Q: The target is an insect (Neoptera) protein containing an inhibitor of growth N-terminal histone-binding domain. Its sequence, possibly just one domain, is: MTSPLYLEQYLDSLEHLPTELQRNFTLMRELDSRAQVLMKTIDAQADEYLRNQKNFTPEQTKEQLEKIQNLFNKAKEYGDDKVQLAIQTYELVDKHIRRLDSDLARFESEIQDKAASSRNQEETQVGKS

The starting nanobody is: QVQLQESGGGLVQAGGSLRLSCAASGSLSDFYIMGWYRQAPGKQRELVAHSASSGIAEYADSVKGRFTISRDNAKNTVYLQMNSLKPEDTAVYYCNAFKLGRRGKAEDYWGQGTQVTVSS

Modelled complex:
Amino acid sequence: MTSPLYLEQYLDSLEHLPTELQRNFTLMRELDSRAQVLMKTIDAQADEYLRNQKNFTPEQTKEQLEKIQNLFNKAKEYGDDKVQLAIQTYELVDKHIRRLDSDLARFESEIQDKAASSRNQEETQVGKS
Amino acid sequence: QVQLQESGGGLVQAGGSLRLSCAASGSLSDFYIMGWYRQAPGKQRELVAHSASSGIAEYADSVKGRFTISRDNAKNTVYLQMNSLKPEDTAVYYCNAFKLGRRGKAEDYWGQGTQVTVSS
Repeated sequence: MTSPLYLEQYLDSLEHLPTELQRNFTLMRELDSRAQVLMKTIDAQADEYLRNQKNFTPEQTKEQLEKIQNLFNKAKEYGDDKVQLAIQTYELVDKHIRRLDSDLARFESEIQDKAASSRNQEETQVGKS
Repeated sequence: QVQLQESGGGLVQAGGSLRLSCAASGSLSDFYIMGWYRQAPGKQRELVAHSASSGIAEYADSVKGRFTISRDNAKNTVYLQMNSLKPEDTAVYYCNAFKLGRRGKAEDYWGQGTQVTVSS
């Protein structure tokens, strides 16, 4: 049984999906790594602040807390990027699933149409006979 | 505007080696992933290797053990060392750099490509 061309084309389109997923997963791991390094930096700066806070002037206190807040904001940016990447990765897979569903529905309909045509042709042949 | 320039391609006999270079117009640390793709005549572009700045590297199964991707941040250059070359490695090799832009949108940058031809 030969497959319809559009199903073969779908299978060809799947050839690149593992590569695109691999890139997205590598990127998620990179964002995690950057966030981990940043959290270690935050921990070190928070520890320094707590050990020395009574020796800081009000201006030094403000500077140190702003540095820590900026690091937290950067870590949150990495987290937001991971969420967007996860959404994009889901959409990539969902696109292939939806196309498969559509192609299989088309294939089923074409089989049913061929079966109906064959029965009508048989009925016509019998009526002539 | 990021610019990527490949070099180091050429003709080599099977079993030989080549080293591809990709010079970037900006700091390599600005890109989360850099890598190499290749496209042979009549085929679709395929991943060869990619590297994240954290040291994560992935390779296509067909090149594992023969190819090595590396980065030199001081020169803003990414390398692909290709050893034990085979005729099926013949292709145009493209450098790729990737970062997330505003709102996490993917930003891909591509070089113009360099021809690698492996004779039997």

Where do they meet?

A: On a helical surface, where the target's Leu27 and Leu31 lie among polar residues such as Arg23, Arg29, Glu30 and Arg34. All three CDR loops and some framework residues take part, with CDR3 reaching target Gln88. Numbering is sequential along each chain rather than by an antibody scheme. All structures and effects on binding here are computed, not measured. Each design modifies the template, meaning the best design so far.

Q: What do Y32Q and I33D do in CDR1?

A: Tyr32 rests against target Leu27, Leu31 and Arg34, and Ile33 against target Arg23, Thr26 and Leu27. The pair is predicted to impair binding. No reliable pose emerges, but polar replacements plausibly cover the target's leucines poorly.

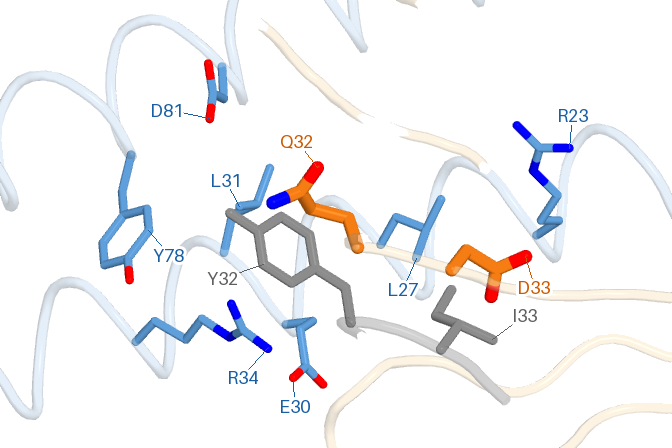
Y32Q and I33D near target Leu27, Leu31 and Arg34, with old side chains gray, new ones orange and target residues blue. Each close-up shows one of several predicted models, with close polar atoms joined by dashes; only those that persist from model to model count as bonds in the text.

Q: And Y32K with H50Y?

A: Besides Tyr32, this replaces CDR2's His50, which lies against target Gln22, Arg23 and Thr26 and hydrogen-bonds to the threonine. The design is expected to be a weaker binder. Its placement is uncertain; lysine may suit the leucines badly, or tyrosine may crowd the histidine's spot.

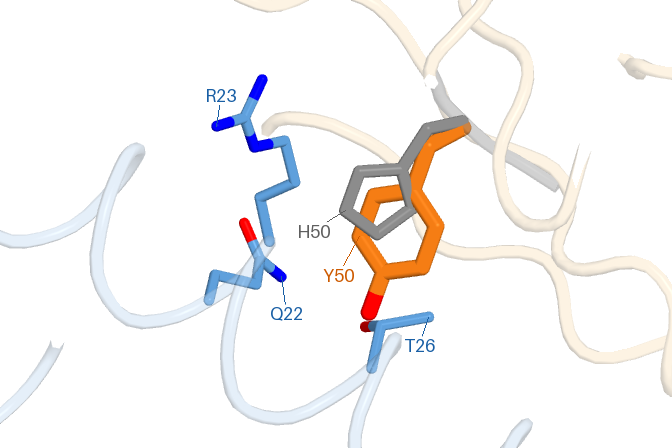
H50Y overlaid on the template's pose, with target Gln22, Arg23 and Thr26.

Q: What about G104A in CDR3?

A: Gly104 hydrogen-bonds through its backbone to target Gln88. Alanine is predicted to improve binding, and joins the template. That bond persists, and the backbone of binder Arg103 now bonds to Gln88 too. Being less flexible than glycine, alanine may steady the loop against the helix.

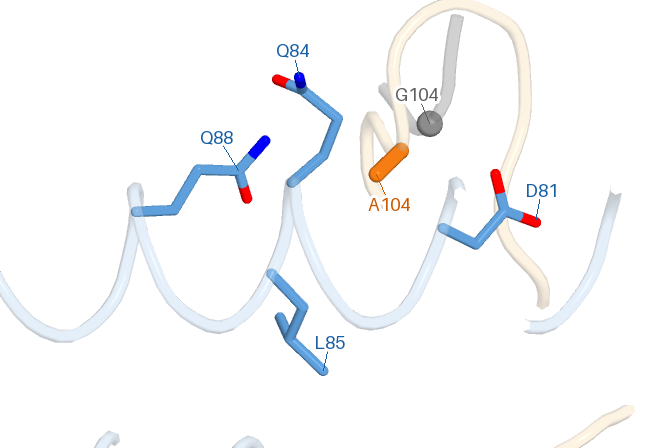
G104A beside target Asp81, Gln84, Leu85 and Gln88.

Q: How do Y32I and S54H fare?

A: Tyr32 covers the target's leucine patch, while Ser54 in CDR2 hydrogen-bonds to target Glu30 through both backbone and side chain. The combination is computed to be strongly unfavorable, and gives no trustworthy pose. Hydrophobicity alone may not replace the aromatic ring, or Glu30 may need the small hydroxyl partner.

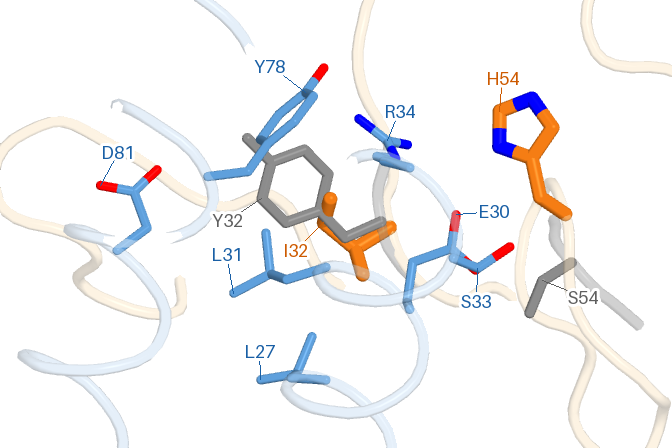
Y32I and S54H with target Leu27, Glu30, Leu31 and Arg34.

Q: What happens with L28I and D108Q?

A: Leu28 in CDR1 has no lasting target contact, and Asp108 in CDR3 forms a salt bridge with target Arg23. Together the mutations are predicted to boost binding, so both are kept. Gln108 only grazes Arg23, and binder Leu100 leaves target Leu27. However, binder Asp30 gains a salt bridge to target Arg34, and Ala104 settles against target Asp81. These gains may outweigh the losses, though neither mutation can be credited alone.

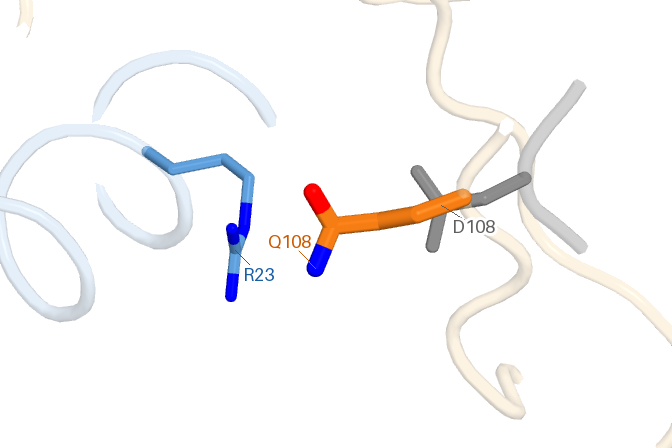
D108Q beside target Arg23.

Q: And S53N with I56F, in CDR2?

A: Ser53 hydrogen-bonds to target Glu30 and Arg34, and Ile56 leans on target Arg29. This design is expected to be a much weaker binder. Phe56 still meets Arg29 and binder Tyr32 gains contact with Glu30, but Asn53 hardly reaches the serine's partners. The lost hydrogen bonds are the likelier cause, although phenylalanine may contribute.

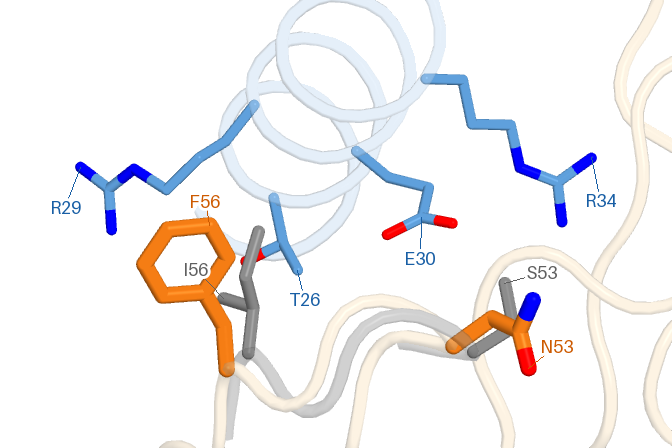
S53N and I56F with target Thr26, Arg29, Glu30 and Arg34.

Q: What does I56T do alone?

A: It replaces the isoleucine lying against target Arg29, and is predicted to diminish binding sharply. Thr56 keeps no stable contact. Arginine has a hydrocarbon stem beneath its charged tip, which a smaller, more polar side chain probably covers less well.

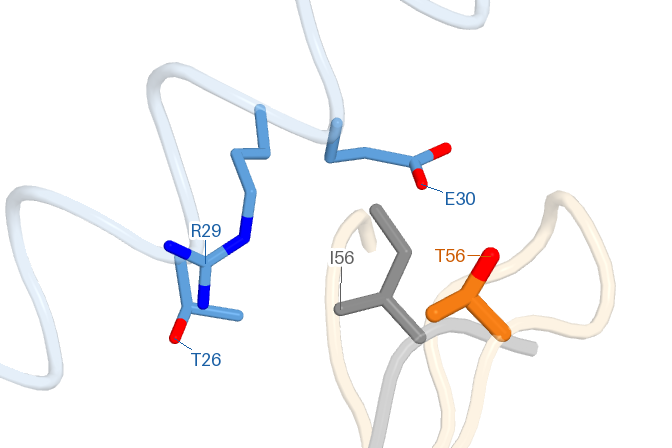
I56T near target Thr26, Arg29 and Glu30.

Q: How about A104L and K105T in CDR3?

A: Ala104 touches target Asp81 and Gln84 and bonds through its backbone to Gln88, which binder Lys105 just brushes. The pair is computed to be unfavorable. Leu104 keeps the packing but loses the hydrogen bond, Thr105 has no steady partner, and binder Asp30 loses its bridge to target Arg34. Leucine's bulk may displace the backbone, though its effect is not isolated.

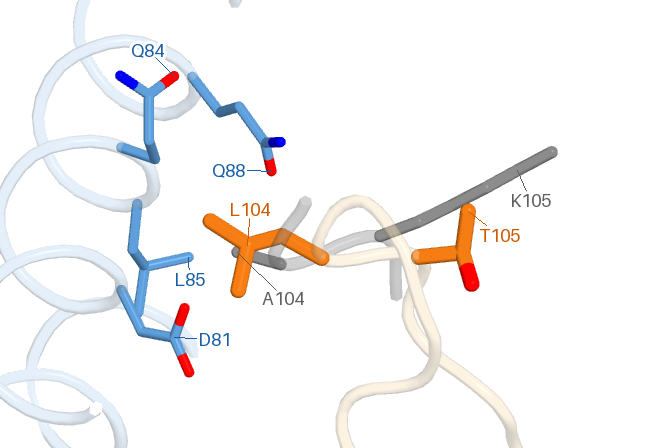
A104L and K105T with target Asp81, Gln84, Leu85 and Gln88.

Q: What about F31E in CDR1?

A: Phe31 makes no consistent contact with the target. Glutamate is predicted to impair binding severely. With no dependable pose, contacts cannot explain this; perhaps the ring supports the shape of CDR1.

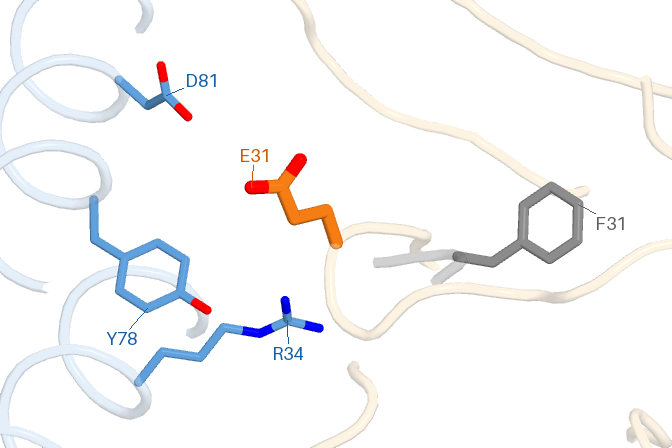
F31E overlaid on the template's pose, with target Arg34, Tyr78 and Asp81.

Q: And F98L?

A: Phe98 in CDR3 sits against target Arg23 and Leu27. The leucine version is expected to be a stronger binder and becomes the template. Leu98 holds the same partners, while binder Leu100 regains target Leu27 and Ala104 reaches target Leu85. A smaller hydrophobic side chain may let the loop seat more closely.

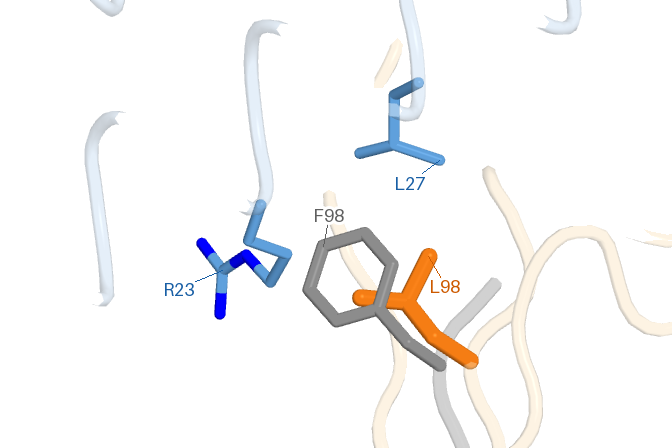
F98L beside target Arg23 and Leu27.

Q: What comes of pairing I56T with R103G?

A: Ile56 contacts target Arg29, and the backbone of CDR3's Arg103 bonds to target Gln88. The pair is predicted to diminish binding. Gly103 preserves that bond, but Thr56 scarcely meets Arg29, and binder His50 loses contact with target Gln22. Given its earlier result alone, I56T is the likely cause.

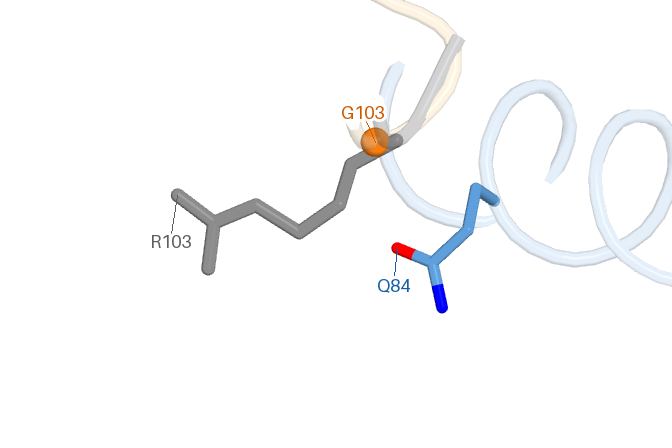
R103G near target Gln84.

Q: And I56G with R103G?

A: The same contacts, with target Arg29 and Gln88, are involved. This design is computed to be unfavorable. Gly103 again keeps its bond, while Gly56 has no side chain to offer Arg29. Binder Tyr32 picks up target Glu30, but His50 loses target Gln22. The loss of hydrophobic cover at position 56 again seems costly.

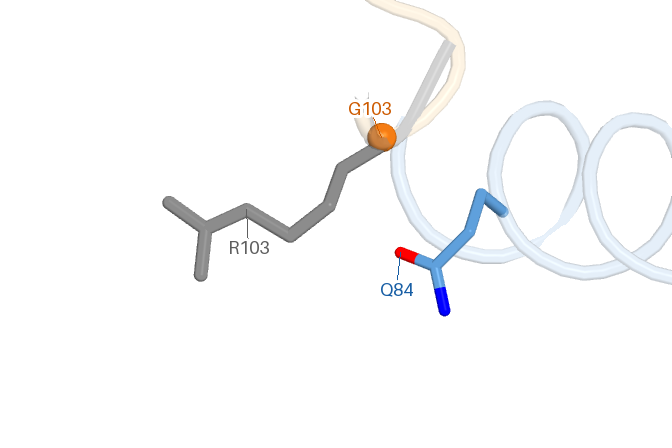
R103G with target Gln84.

Q: What does F31E do on the current template?

A: Here Phe31 lightly touches target Arg34. The mutation is predicted to impair binding. Glu31 makes a backbone hydrogen bond to Arg34, but the pose shifts. Binder Ile33, Gln44 and Leu100 gain contacts with target Glu30, Glu15 and Asp81, respectively, while Tyr32 leaves target Leu27 and Leu31 and binder Asp30 loses its salt bridge. This fits the idea that Phe31 positions its neighbors.

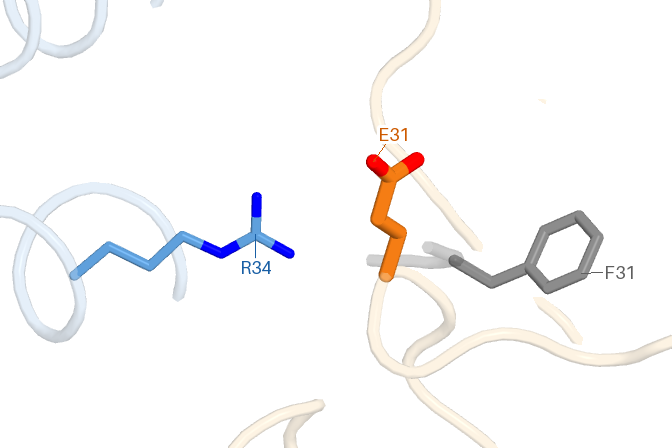
F31E beside target Arg34.

Q: How does A106K fare?

A: Ala106 in CDR3 only skims target Arg23. With lysine, the design is expected to be a weaker binder. Lys106 hydrogen-bonds to target Asn24 and Gln88 and lies against Leu27, and binder Ser29, Tyr32 and Gln108 also gain contacts. Binder Asp30 loses its bridge to target Arg34, which may matter, but the contacts do not clearly explain the result.

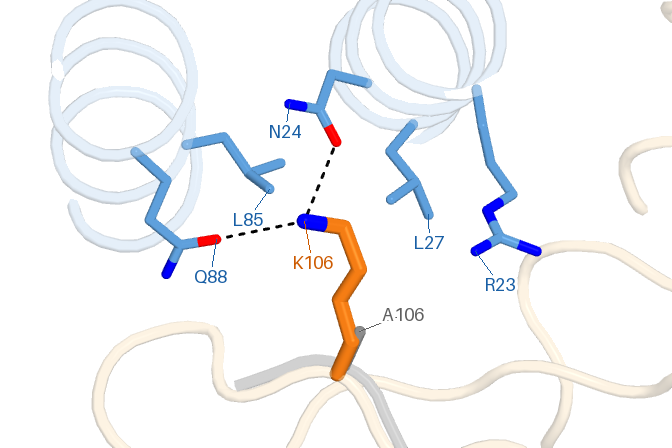
A106K among target Arg23, Asn24, Leu27, Leu85 and Gln88.

Q: What about R103K with A106E?

A: Arg103 has its backbone bond to target Gln88, and Ala106 sits at the edge of target Arg23. The pair is predicted to diminish binding greatly. Glu106 forms a salt bridge with Arg23, and binder Ser29 and Tyr32 gain contacts, but Lys103 loses the Gln88 bond. Binder Asp30, His50 and Leu100 also part from target Arg34, Gln22 and Leu27, respectively. A long side chain of either charge at 106 may unsettle the wider interface, though R103K could share the blame.

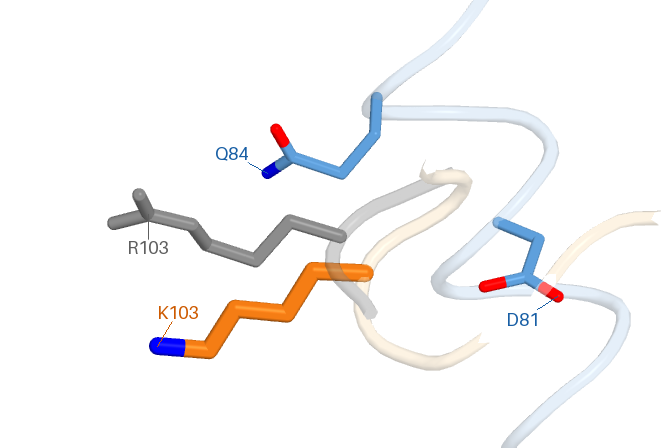
R103K near target Asp81 and Gln84.

Q: And K105H?

A: Lys105 makes only glancing contact with target Gln88. Histidine is computed to be unfavorable. It touches Gln88 just as faintly, so the contacts offer no explanation.

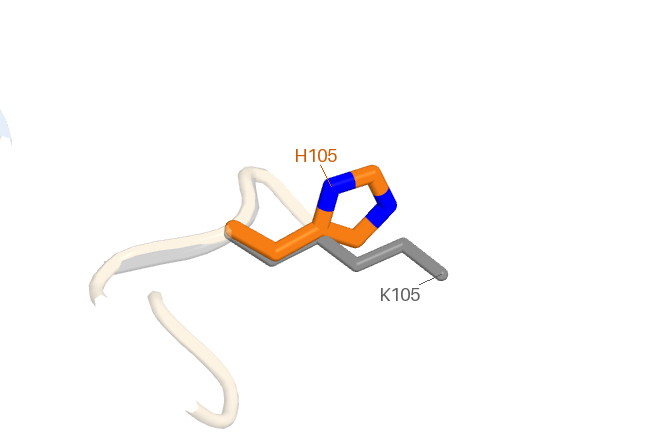
K105H, with no target residue close enough to be drawn.

Q: What do G101L and R103G do?

A: Gly101 in CDR3 has no settled contact, and Arg103 bonds through its backbone to target Gln88. The pair is predicted to boost binding and is carried forward. Leu101 merely grazes target Asp81, but the Gly103 backbone now bonds to Asp81 as well as Gln88. Binder Arg102 gains packing and a salt bridge with target Glu77, and Tyr32 adds target Glu30, while Ala104 leaves Asp81. Moving the flexible glycine along the loop may turn it toward these acidic residues. R103G did not bring the new CDR3 contacts in earlier designs, so the mutations may cooperate.

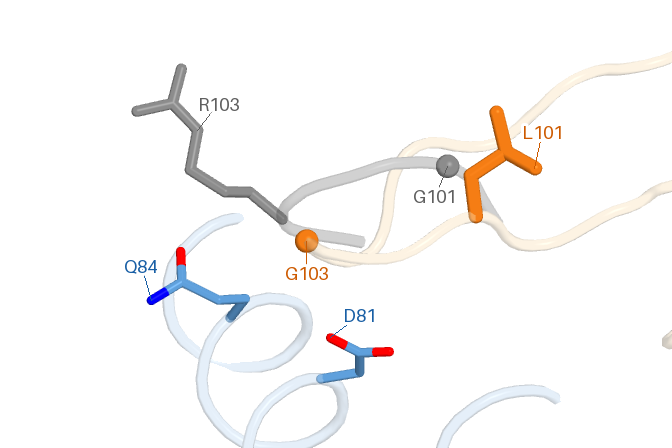
G101L and R103G with target Asp81 and Gln84.

Q: Which design is best overall?

A: That one, which is expected to be a much stronger binder than the start and has a confidently predicted interface. It carries L28I, F98L, G101L, R103G, G104A and D108Q: QVQLQESGGGLVQAGGSLRLSCAASGSISDFYIMGWYRQAPGKQRELVAHSASSGIAEYADSVKGRFTISRDNAKNTVYLQMNSLKPEDTAVYYCNALKLLRGAKAEQYWGQGTQVTVSS

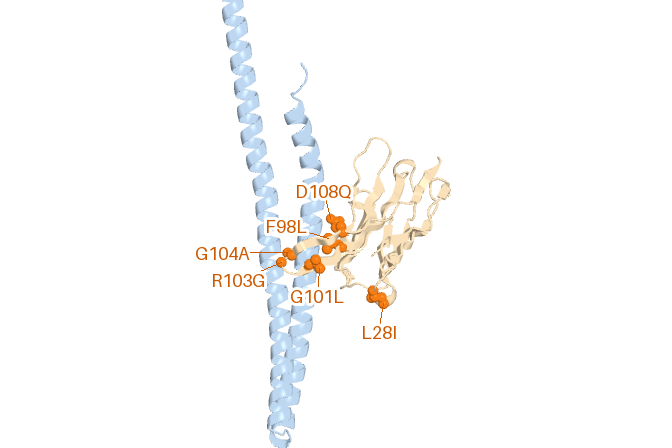
The whole final complex, with the target pale blue, the binder pale orange and side chains that differ from the start as orange spheres.

Q: So what does this target want from a binder?

A: The predictions favor hydrophobic cover around target Leu27 and Leu31, supplied by binder Tyr32, Ile33, Leu98 and Leu100, with leucine preferred to phenylalanine at 98. In CDR2, they favor small hydrogen-bonding serines at 53 and 54 facing target Glu30, His50 at target Thr26, and Ile56 along target Arg29, which also pairs with binder Glu58. Framework Gln44 and Leu47 meet target His16 and Thr19.

The best model also matches charges, with binder Asp30 at target Arg34 and binder Arg102 at target Glu77 and Asp81. The binder's small Gly103 and Ala104 present their backbone to target Gln88.

The predictions argue against small or polar residues at binder position 56, glutamate at 31, histidine at 105 and long charged side chains at 106. Replacing Tyr32 or those serines, or enlarging Ala104, also looks risky, although that evidence comes only from paired mutations.